Shaping a nanobody against a Campylobacterales DUF4325 protein

The surface we are looking at is a long helix, rich in lysine, arginine and tyrosine, with a hydrophobic groove beside it, bordered by a strand and a short loop. It belongs to a DUF4325 domain-containing protein from Campylobacterales, and our binder is a nanobody. All the structures and binding effects here are computed, and none has been measured.

The target sequence, possibly a single domain of the protein: MSVVRIKDFLESDFAGSRKVGEIVREDIQNKLSKRNNGVTLDFVGVNMITQSFGDEIIGIMTRVHGIAFIKHNIRLVNHNNDIKDILNYVVRYSKKHFNEDVA

The starting nanobody: QVQLVESGGGSVQPGESLRLSCQASGRIFSFLDMAWYRQAPGKQRELVARIRFLGSTEYGDSAWGRFTISRDNTRNTVYLQMTSLNVEDTAVYYCNGDFDVFPSPGGGSDYWGRGTQVTVSS

Modelled complex:
């Protein structure tokens, strides 16, 4: 099981940058391409994320691959409840509104 | 937070029908997977029916062919239409809402109503 430590990409306990999120997503995707046993996102040291950061790291992949892919390949550890709720929302929003975002 | 309130329970005779309703609070109802569970005295809680946030449905063995789950996202309400009721359907029926996508320890954003009693007796 590959691990992505979110804090390693941050200078604080807050993840709000889409640019940082893009780098994290590329690392996730790279690890998934090399192993078929999924990726664990480790939120140790992270107190807060934004919806835009969450969309960059998970939402985009949900729109490309679907919710089943996310459920099968992505695990969360050491997150607080606010982080989990944001990621749940981003995934379900992406799936529900996929065709409405093509503009 | 989501609060779920069931209604429509009561006492009926075998062969009769009931419709249960579950009203949800909050703005995330349309993103929840909704379900009805039931628990009879001395038995484990069991799935009756589920409706996913995108509309697909699943039925427990005891409900198949007799019960129908539906939702109205404009009214924040999920329904269970029960027909051909028999005495084995006597139970407390619970509304459930599930927001979790990610497998993780300790559950997550799982919401339960207090339940509504359904009693089927002659």
């Amino acid at each position: 099981m590959s691990v992505v430590r979110i804090k390693d990409f941050l200078e604080s306990d807050f993840a709000g940058s889409r640019k940082v999120g893009e780098i994290v997503r590329e690392d996730i995707q790279n690890k998934l391409s090399k192993r078929n046993n999924g990726v664990t996102l480790d939120f140790v040291g992270v107190n807060m994320i934004t919806q835009s950061f969450g969309d960059e790291i998970i939402g985009i992949m949900t729109r490309v691959h679907g919710i089943a892919f996310i459920k099968h390949n992505i695990r969360l550890v050491n997150h607080n409840n606010d982080i989990k709720d944001i990621l749940n929302y981003v995934v379900r929003y992406s799936k529900k509104h996929f065709n409405e975002d093509v503009a | 937070q989501v609060q779920l309130v069931e209604s429509g329970g009561g006492s009926v005779q075998p062969g009769e029908s009931l419709r249960l309703s579950c009203q949800a609070s909050g703005r995330i109802f349309s993103f929840l997977d909704m379900a009805w569970y039931r628990q009879a005295p001395g038995k484990q809680r069991e799935l009756v029916a589920r409706i996913r946030f995108l509309g697909s449905t699943e039925y427990g063995d005891s409900a198949w062919g007799r019960f129908t789950i539906s939702r109205d996202n404009t009214r924040n309400t999920v329904y269970l239409q029960m027909t051909s009721l028999n005495v084995e359907d006597t139970a407390v029926y619970y509304c459930n809402g599930d927001f979790d996508v990610f497998p993780s320890p300790g559950g997550g954003s799982d919401y339960w109503g207090r339940g509504t009693q359904v009693t089927v007796s002659s």

Numbering runs sequentially along each chain rather than by an antibody scheme. CDR1 and CDR2 lie against the target's helix around R92 to K96, while CDR3 reaches into the groove. Every replacement is in the nanobody. Each design is built on and compared with the best one so far, which I call the template.

1. We begin in CDR3 with F99->L and S109->D. F99 rests on the target's N88, Y89 and R92, while S109 only grazes D85 and N88. If both replacements are made, binding is likely to be poorer. The model cannot place this variant reliably, so we have no new contacts to read. One possibility is that the aspartate sits too near the target's acidic D85.

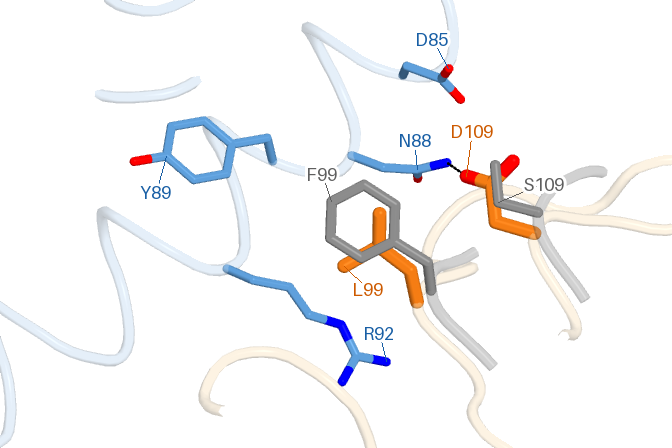
F99->L and S109->D near target D85, N88, Y89 and R92, with old side chains gray, new ones orange and target residues blue. Each close-up shows one of several predicted models, with close polar atoms joined by dashes; the text follows the consensus of the predictions, so the two can differ.

2. Next come S30->R in CDR1 and F102->W in CDR3. S30 brushes the target's K96, and F102 fills the groove, against I70, I74, L76, L87, N88 and V91. Here the predicted binding verdict is unfavorable. No dependable pose emerges. Tryptophan may be too large for the groove, or arginine may be repelled by K96.

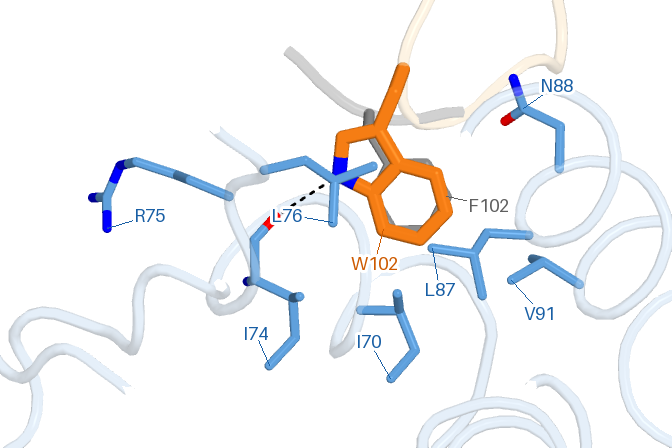
F102->W among target I70, I74, L76, L87 and V91.

3. Now we pair F102->I, at that same groove position, with S104->L, which removes a CDR3 serine hydrogen-bonded to the target's K84. This variant's engagement with the target likely fades sharply. Its placement is uncertain, and with two contact residues changed together, we cannot assign the loss to either.

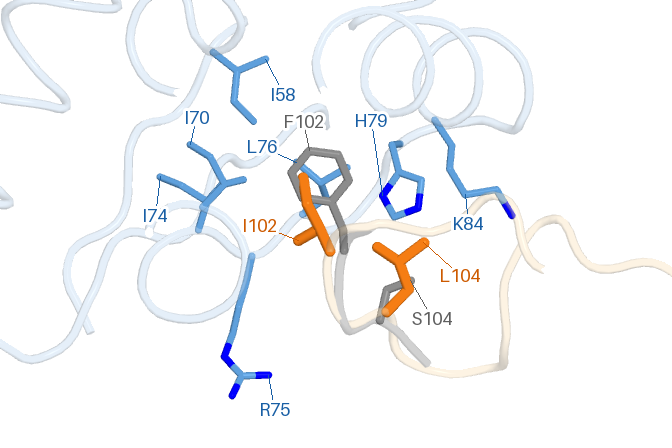
F102->I and S104->L with target I58, I70, I74, L76, H79 and K84.

4. This design combines S30->H, at the edge near the target's K96, with S104->V, at the hydrogen bond to K84. With these replacements, binding is likely to be poorer, and again the pose is unresolved. Valine, like leucine, has no hydroxyl, so losing the serine's bond is a plausible shared cause.

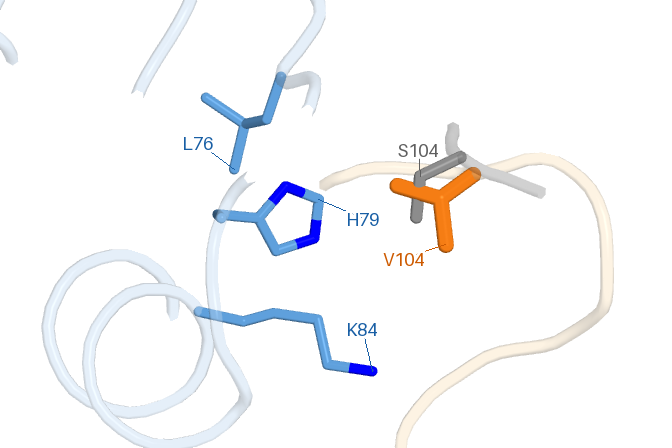
S104->V beside target L76, H79 and K84.

5. Take S30->G together with D98->F in CDR3. The old residues make only glancing contact, with the target's K96 and R92 respectively. Looking at this pair, the computed verdict is unfavorable. There is no trustworthy pose, and such faint starting contacts do not explain the loss.

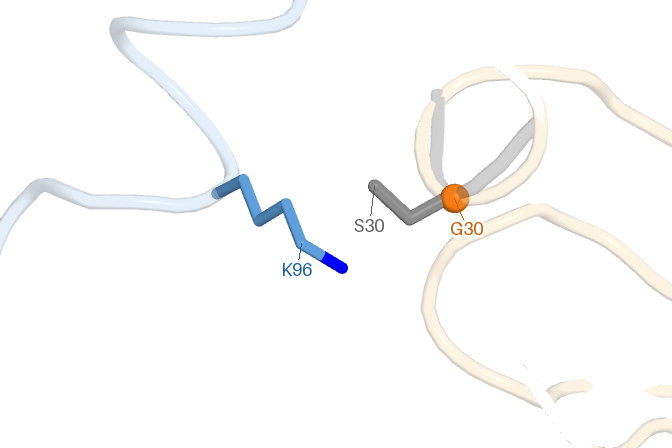
S30->G near target K96, with the variant laid onto the earlier design's pose.

6. We return to F102->I in the groove, this time with G107->P, at a CDR3 glycine whose backbone bonds to the target's K84. The variant's engagement with the target likely intensifies, and it becomes the template. I102 reaches the target's I58, keeps I74, L76, L87 and V91, and bonds through its backbone to N88. P107 retains the K84 bond, while the nanobody's P103 gains a backbone pairing with the target's L76. A branched side chain may seat well here, and proline may steady the loop, though neither is tested alone. In hindsight, S104->L looks the likelier problem in design 3.

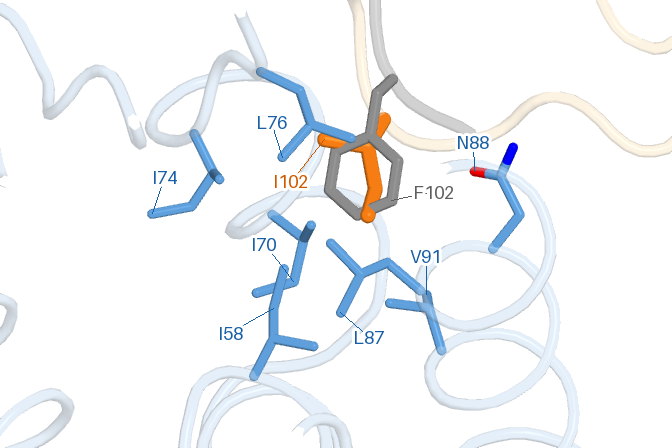
F102->I among target I58, I70, I74, L76, L87, N88 and V91.

7. Now consider F99->L with P105->D, both in CDR3. In the template, F99 lies across the target's D85, N88, Y89 and R92, and P105 only skims L76, V77 and H79. If these replacements are made, binding is likely to be better, so both are carried forward. L99 holds most of the helix contacts. D105 forms a salt bridge with the target's R75 and backbone bonds to L76 and H79. Unlike proline, aspartate has a backbone NH to donate, which may suit the strand edge. Since leucine is tolerated here, suspicion in design 1 shifts toward S109->D.

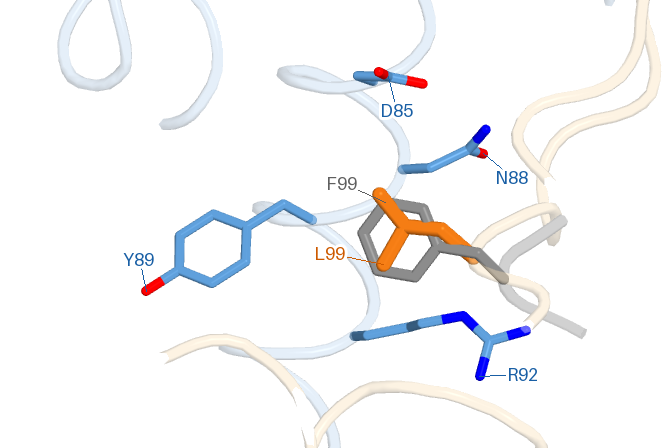
F99->L against target D85, N88, Y89 and R92.

8. Further along CDR3, we have G106->R and D110->N. G106 just brushes the target's K84, and D110 has no lasting contact. The predicted verdict is strongly favorable, and this is our new template. R106 lies against the target's H79 and bonds through its backbone to K84. The nanobody's S104 gains a hydrogen bond to H79, while D105 gives up its R75 salt bridge and engages V77 and the N78 backbone. Arginine's long side chain may help secure the target's loop. N110 still makes no steady contact, though removing a charge could matter indirectly.

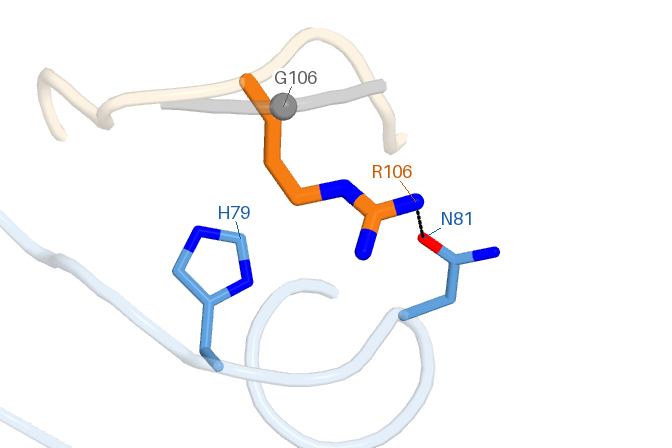
G106->R beside target H79 and N81.

9. Here the replacements are L99->Q and S109->D. L99 covers the helix from the target's D85 to R92, and S109 now hydrogen-bonds to D85 and N88. This variant's engagement likely fades a great deal. Q99 keeps a backbone bond to R92 but loses the packing, and D109 loses both serine bonds. A polar side chain probably covers this patch poorly, and aspartate is an awkward neighbor for D85.

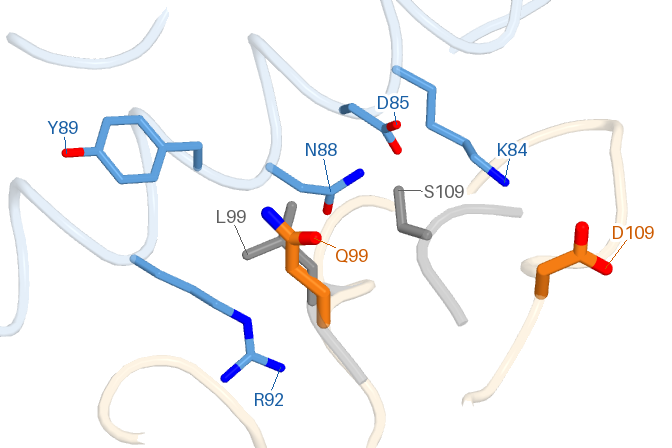
L99->Q and S109->D with target K84, D85, N88, Y89 and R92.

10. We move to D33->Y in CDR1, along with S104->M. D33 forms a salt bridge with the target's R92, and S104 bonds to H79 and K84. If we make both, binding is likely to be much poorer. The model settles on no reliable arrangement. Tyrosine cannot supply the charge and methionine lacks the hydroxyl, so either could be responsible.

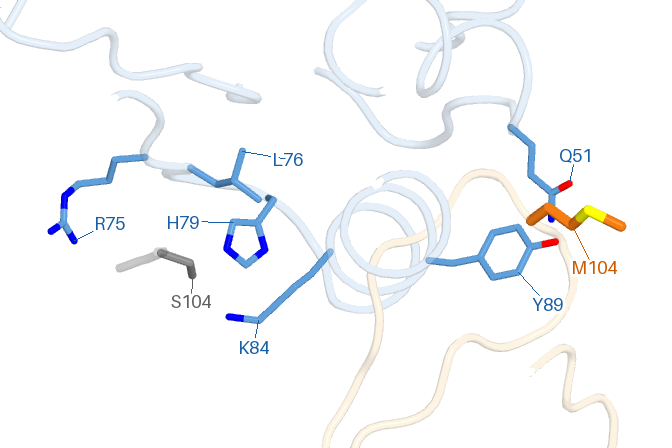
S104->M near target L76, H79 and K84, with the variant laid onto the earlier design's pose.

11. Next are F31->I in CDR1 and L99->W. F31 spreads over the target's Y89, R92, Y93, K96 and H97, and L99 sits along the same helix. The computed verdict is strongly unfavorable. I31 no longer reaches Y93 or H97, which suggests that the broad ring matters. W99 stays on the helix, but the nanobody's I102 loses the target's I74, and S109 loses its bond to N88.

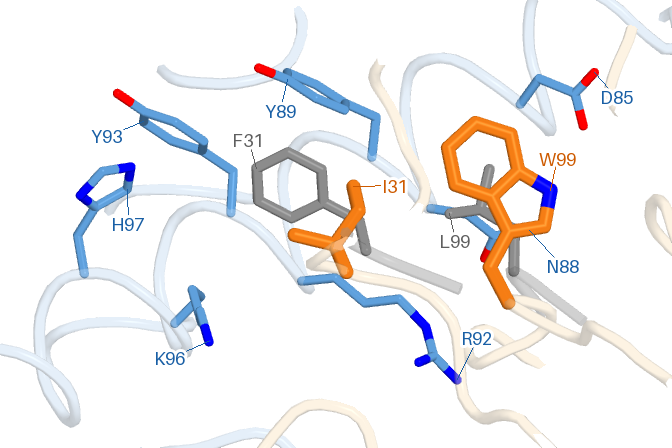
F31->I and L99->W along target D85, N88, Y89, R92, Y93, K96 and H97.

12. This design joins L54->A in CDR2 with S104->D. L54 leans on the target's K95 and K96, and S104 links H79 and K84. Engagement with the target likely falls off steeply. A54 makes no steady contact. D104 keeps a bond to H79 and forms a salt bridge with K84, yet the nanobody's D100 and S109 lose their bonds to the target's N88. The new charge pair apparently cannot offset the losses around it.

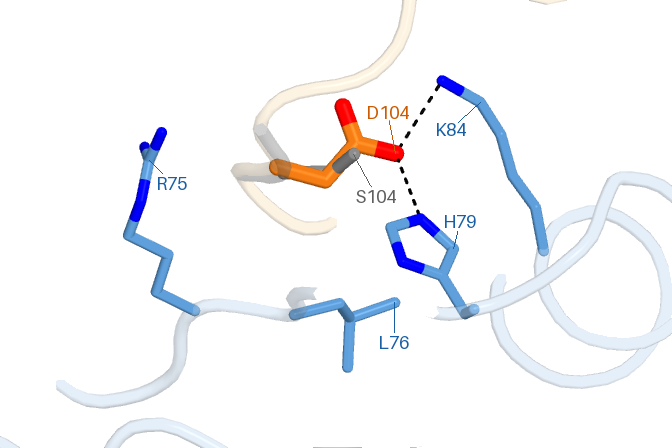
S104->D with target R75, L76, H79 and K84.

13. Now we try D33->E, at the salt bridge to the target's R92, with S104->F, between H79 and K84. With this pair, binding is likely to be far poorer, and the pose is in doubt. Glutamate preserves the charge, so the bulky ring at 104 is the more natural suspect, though the extra length at 33 could also matter.

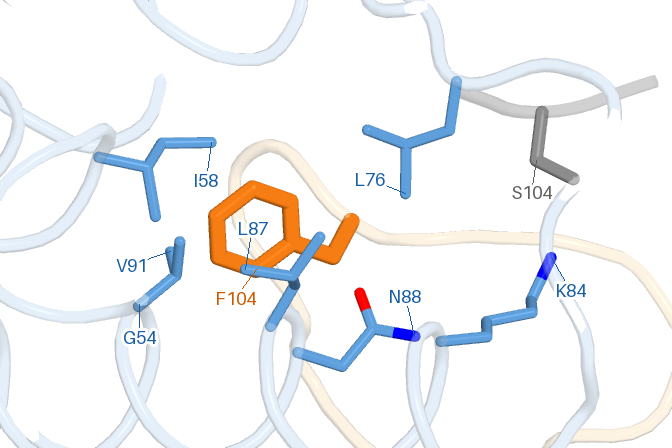
S104->F near target L76, K84, L87 and N88, with the variant laid onto the earlier design's pose.

14. Consider D98->E and R106->H. D98 lightly touches the target's R92, and R106 rests on H79. Looking at these, the predicted verdict is heavily unfavorable. H106 still contacts H79 and even bonds to its backbone, and E98 gains a backbone bond to R92, so the local contacts do not explain the drop. Elsewhere, the nanobody's L99 loses the target's Y89 and D100 comes near the like-charged D85, perhaps reflecting a shifted loop.

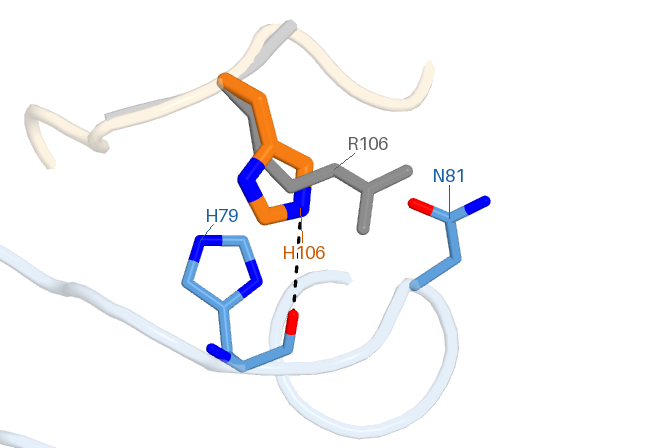
R106->H beside target H79 and N81.

15. Here D33->W accompanies R106->S, changing the partner of the target's R92 and the residue lying on H79. This variant's engagement likely weakens greatly. With no credible pose, we can only infer that losing the salt bridge, the arginine's reach, or both is costly.

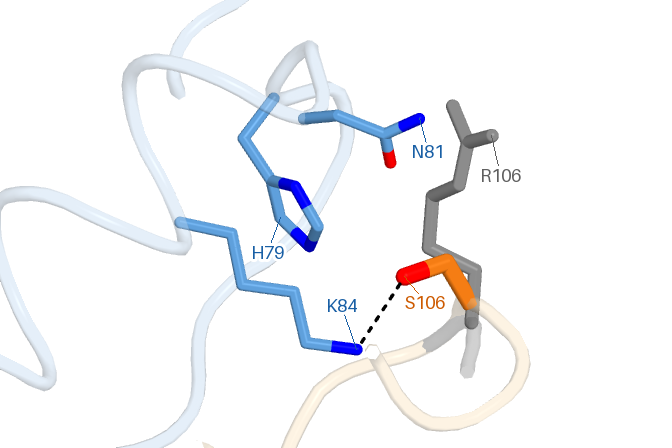
R106->S near target H79, N81 and K84.

16. We now pair I28->L in CDR1 with L99->W. Both old residues touch the target's Y89, and L99 also covers D85, N88 and R92. If these replacements are made, binding is likely to be much poorer. L28 keeps its contact, and W99 even adds a hydrogen bond to D85. But as in design 11, I102 loses the target's I74 and S109 loses N88, suggesting that the large ring displaces the rest of CDR3.

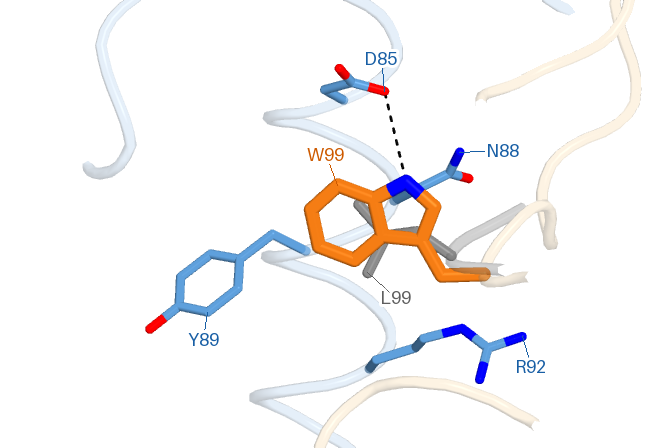
L99->W against target D85, N88, Y89 and R92.

17. Take L99->D with D105->E. L99 lies on the helix beside the target's D85, while D105 engages L76, V77 and the N78 backbone. The computed verdict is decidedly unfavorable, and the variant cannot be positioned with confidence. Aspartate at 99 would exchange hydrophobic cover for a negative charge near D85, and glutamate may be too long for the N78 bond.

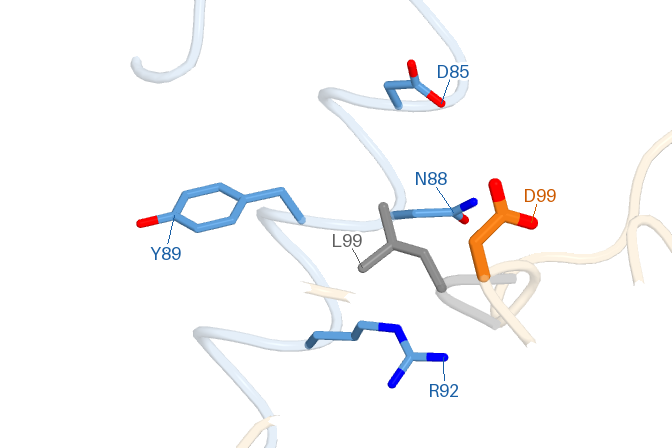
L99->D near target D85, N88, Y89 and R92.

18. We come to F53->T in CDR2 and S104->G. F53 rests on the target's R92, K95 and K96, and S104 bonds to H79 and K84. The variant's engagement likely fades substantially. Both smaller residues make only fleeting contact, and the nanobody's L54 loses the target's K96. Threonine probably cannot cover those long side chains, and glycine's lost bonds suggest that smallness alone is not enough at 104.

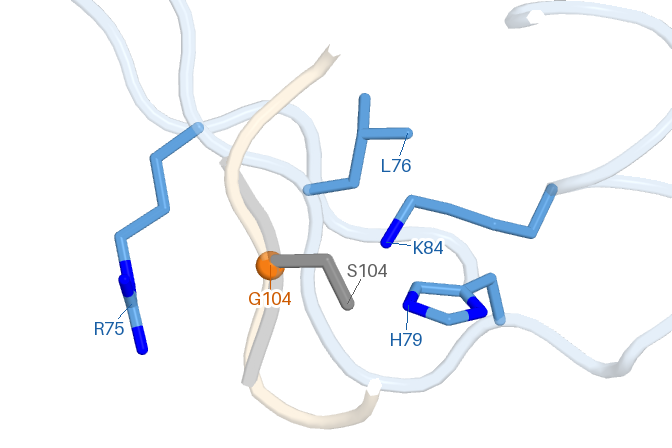
S104->G with target R75, L76, H79 and K84.

The best overall is design 8, which carries F99->L, F102->I, P105->D, G106->R, G107->P and D110->N, all in CDR3. It is predicted to bind far better than the starting nanobody, with a confidently modelled interface.

Its sequence: QVQLVESGGGSVQPGESLRLSCQASGRIFSFLDMAWYRQAPGKQRELVARIRFLGSTEYGDSAWGRFTISRDNTRNTVYLQMTSLNVEDTAVYYCNGDLDVIPSDRPGSNYWGRGTQVTVSS

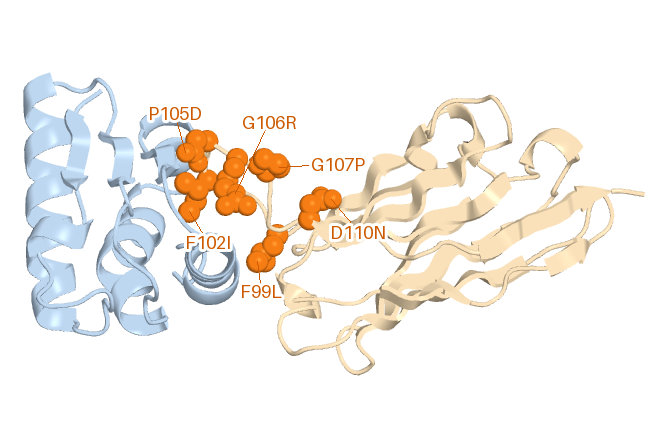
The whole final complex, with the target pale blue, the nanobody pale orange and side chains that differ from the start as orange spheres.

So what does this target want? Replacements always came in pairs, so single-position preferences remain inferences. Along the helix, the predictions favor aromatic rings at nanobody positions 31 and 53 and leucine at 54, covering the target's tyrosines and long basic side chains, with D33 paired to R92. Position 99 suits leucine, or the original phenylalanine. D100 pairs with the target's K84, and V101 leads into the groove, where a branched hydrophobic residue fits at 102.

Along the strand and loop, the predictions favor backbone pairing with the target's L76 through P103 and D105, arginine at 106 against H79, and proline at 107. They also favor small hydroxyl side chains: S104 for the target's H79 and K84, and S109 for D85 and N88. Every design that replaces either serine is predicted to bind worse.

The predictions argue against tryptophan at 99 or 102, polar or acidic residues at 99, aspartate at 109, and trimming the side chains that cover the helix. They also give little reward for a new hydrogen bond or salt bridge when the neighboring contacts come loose.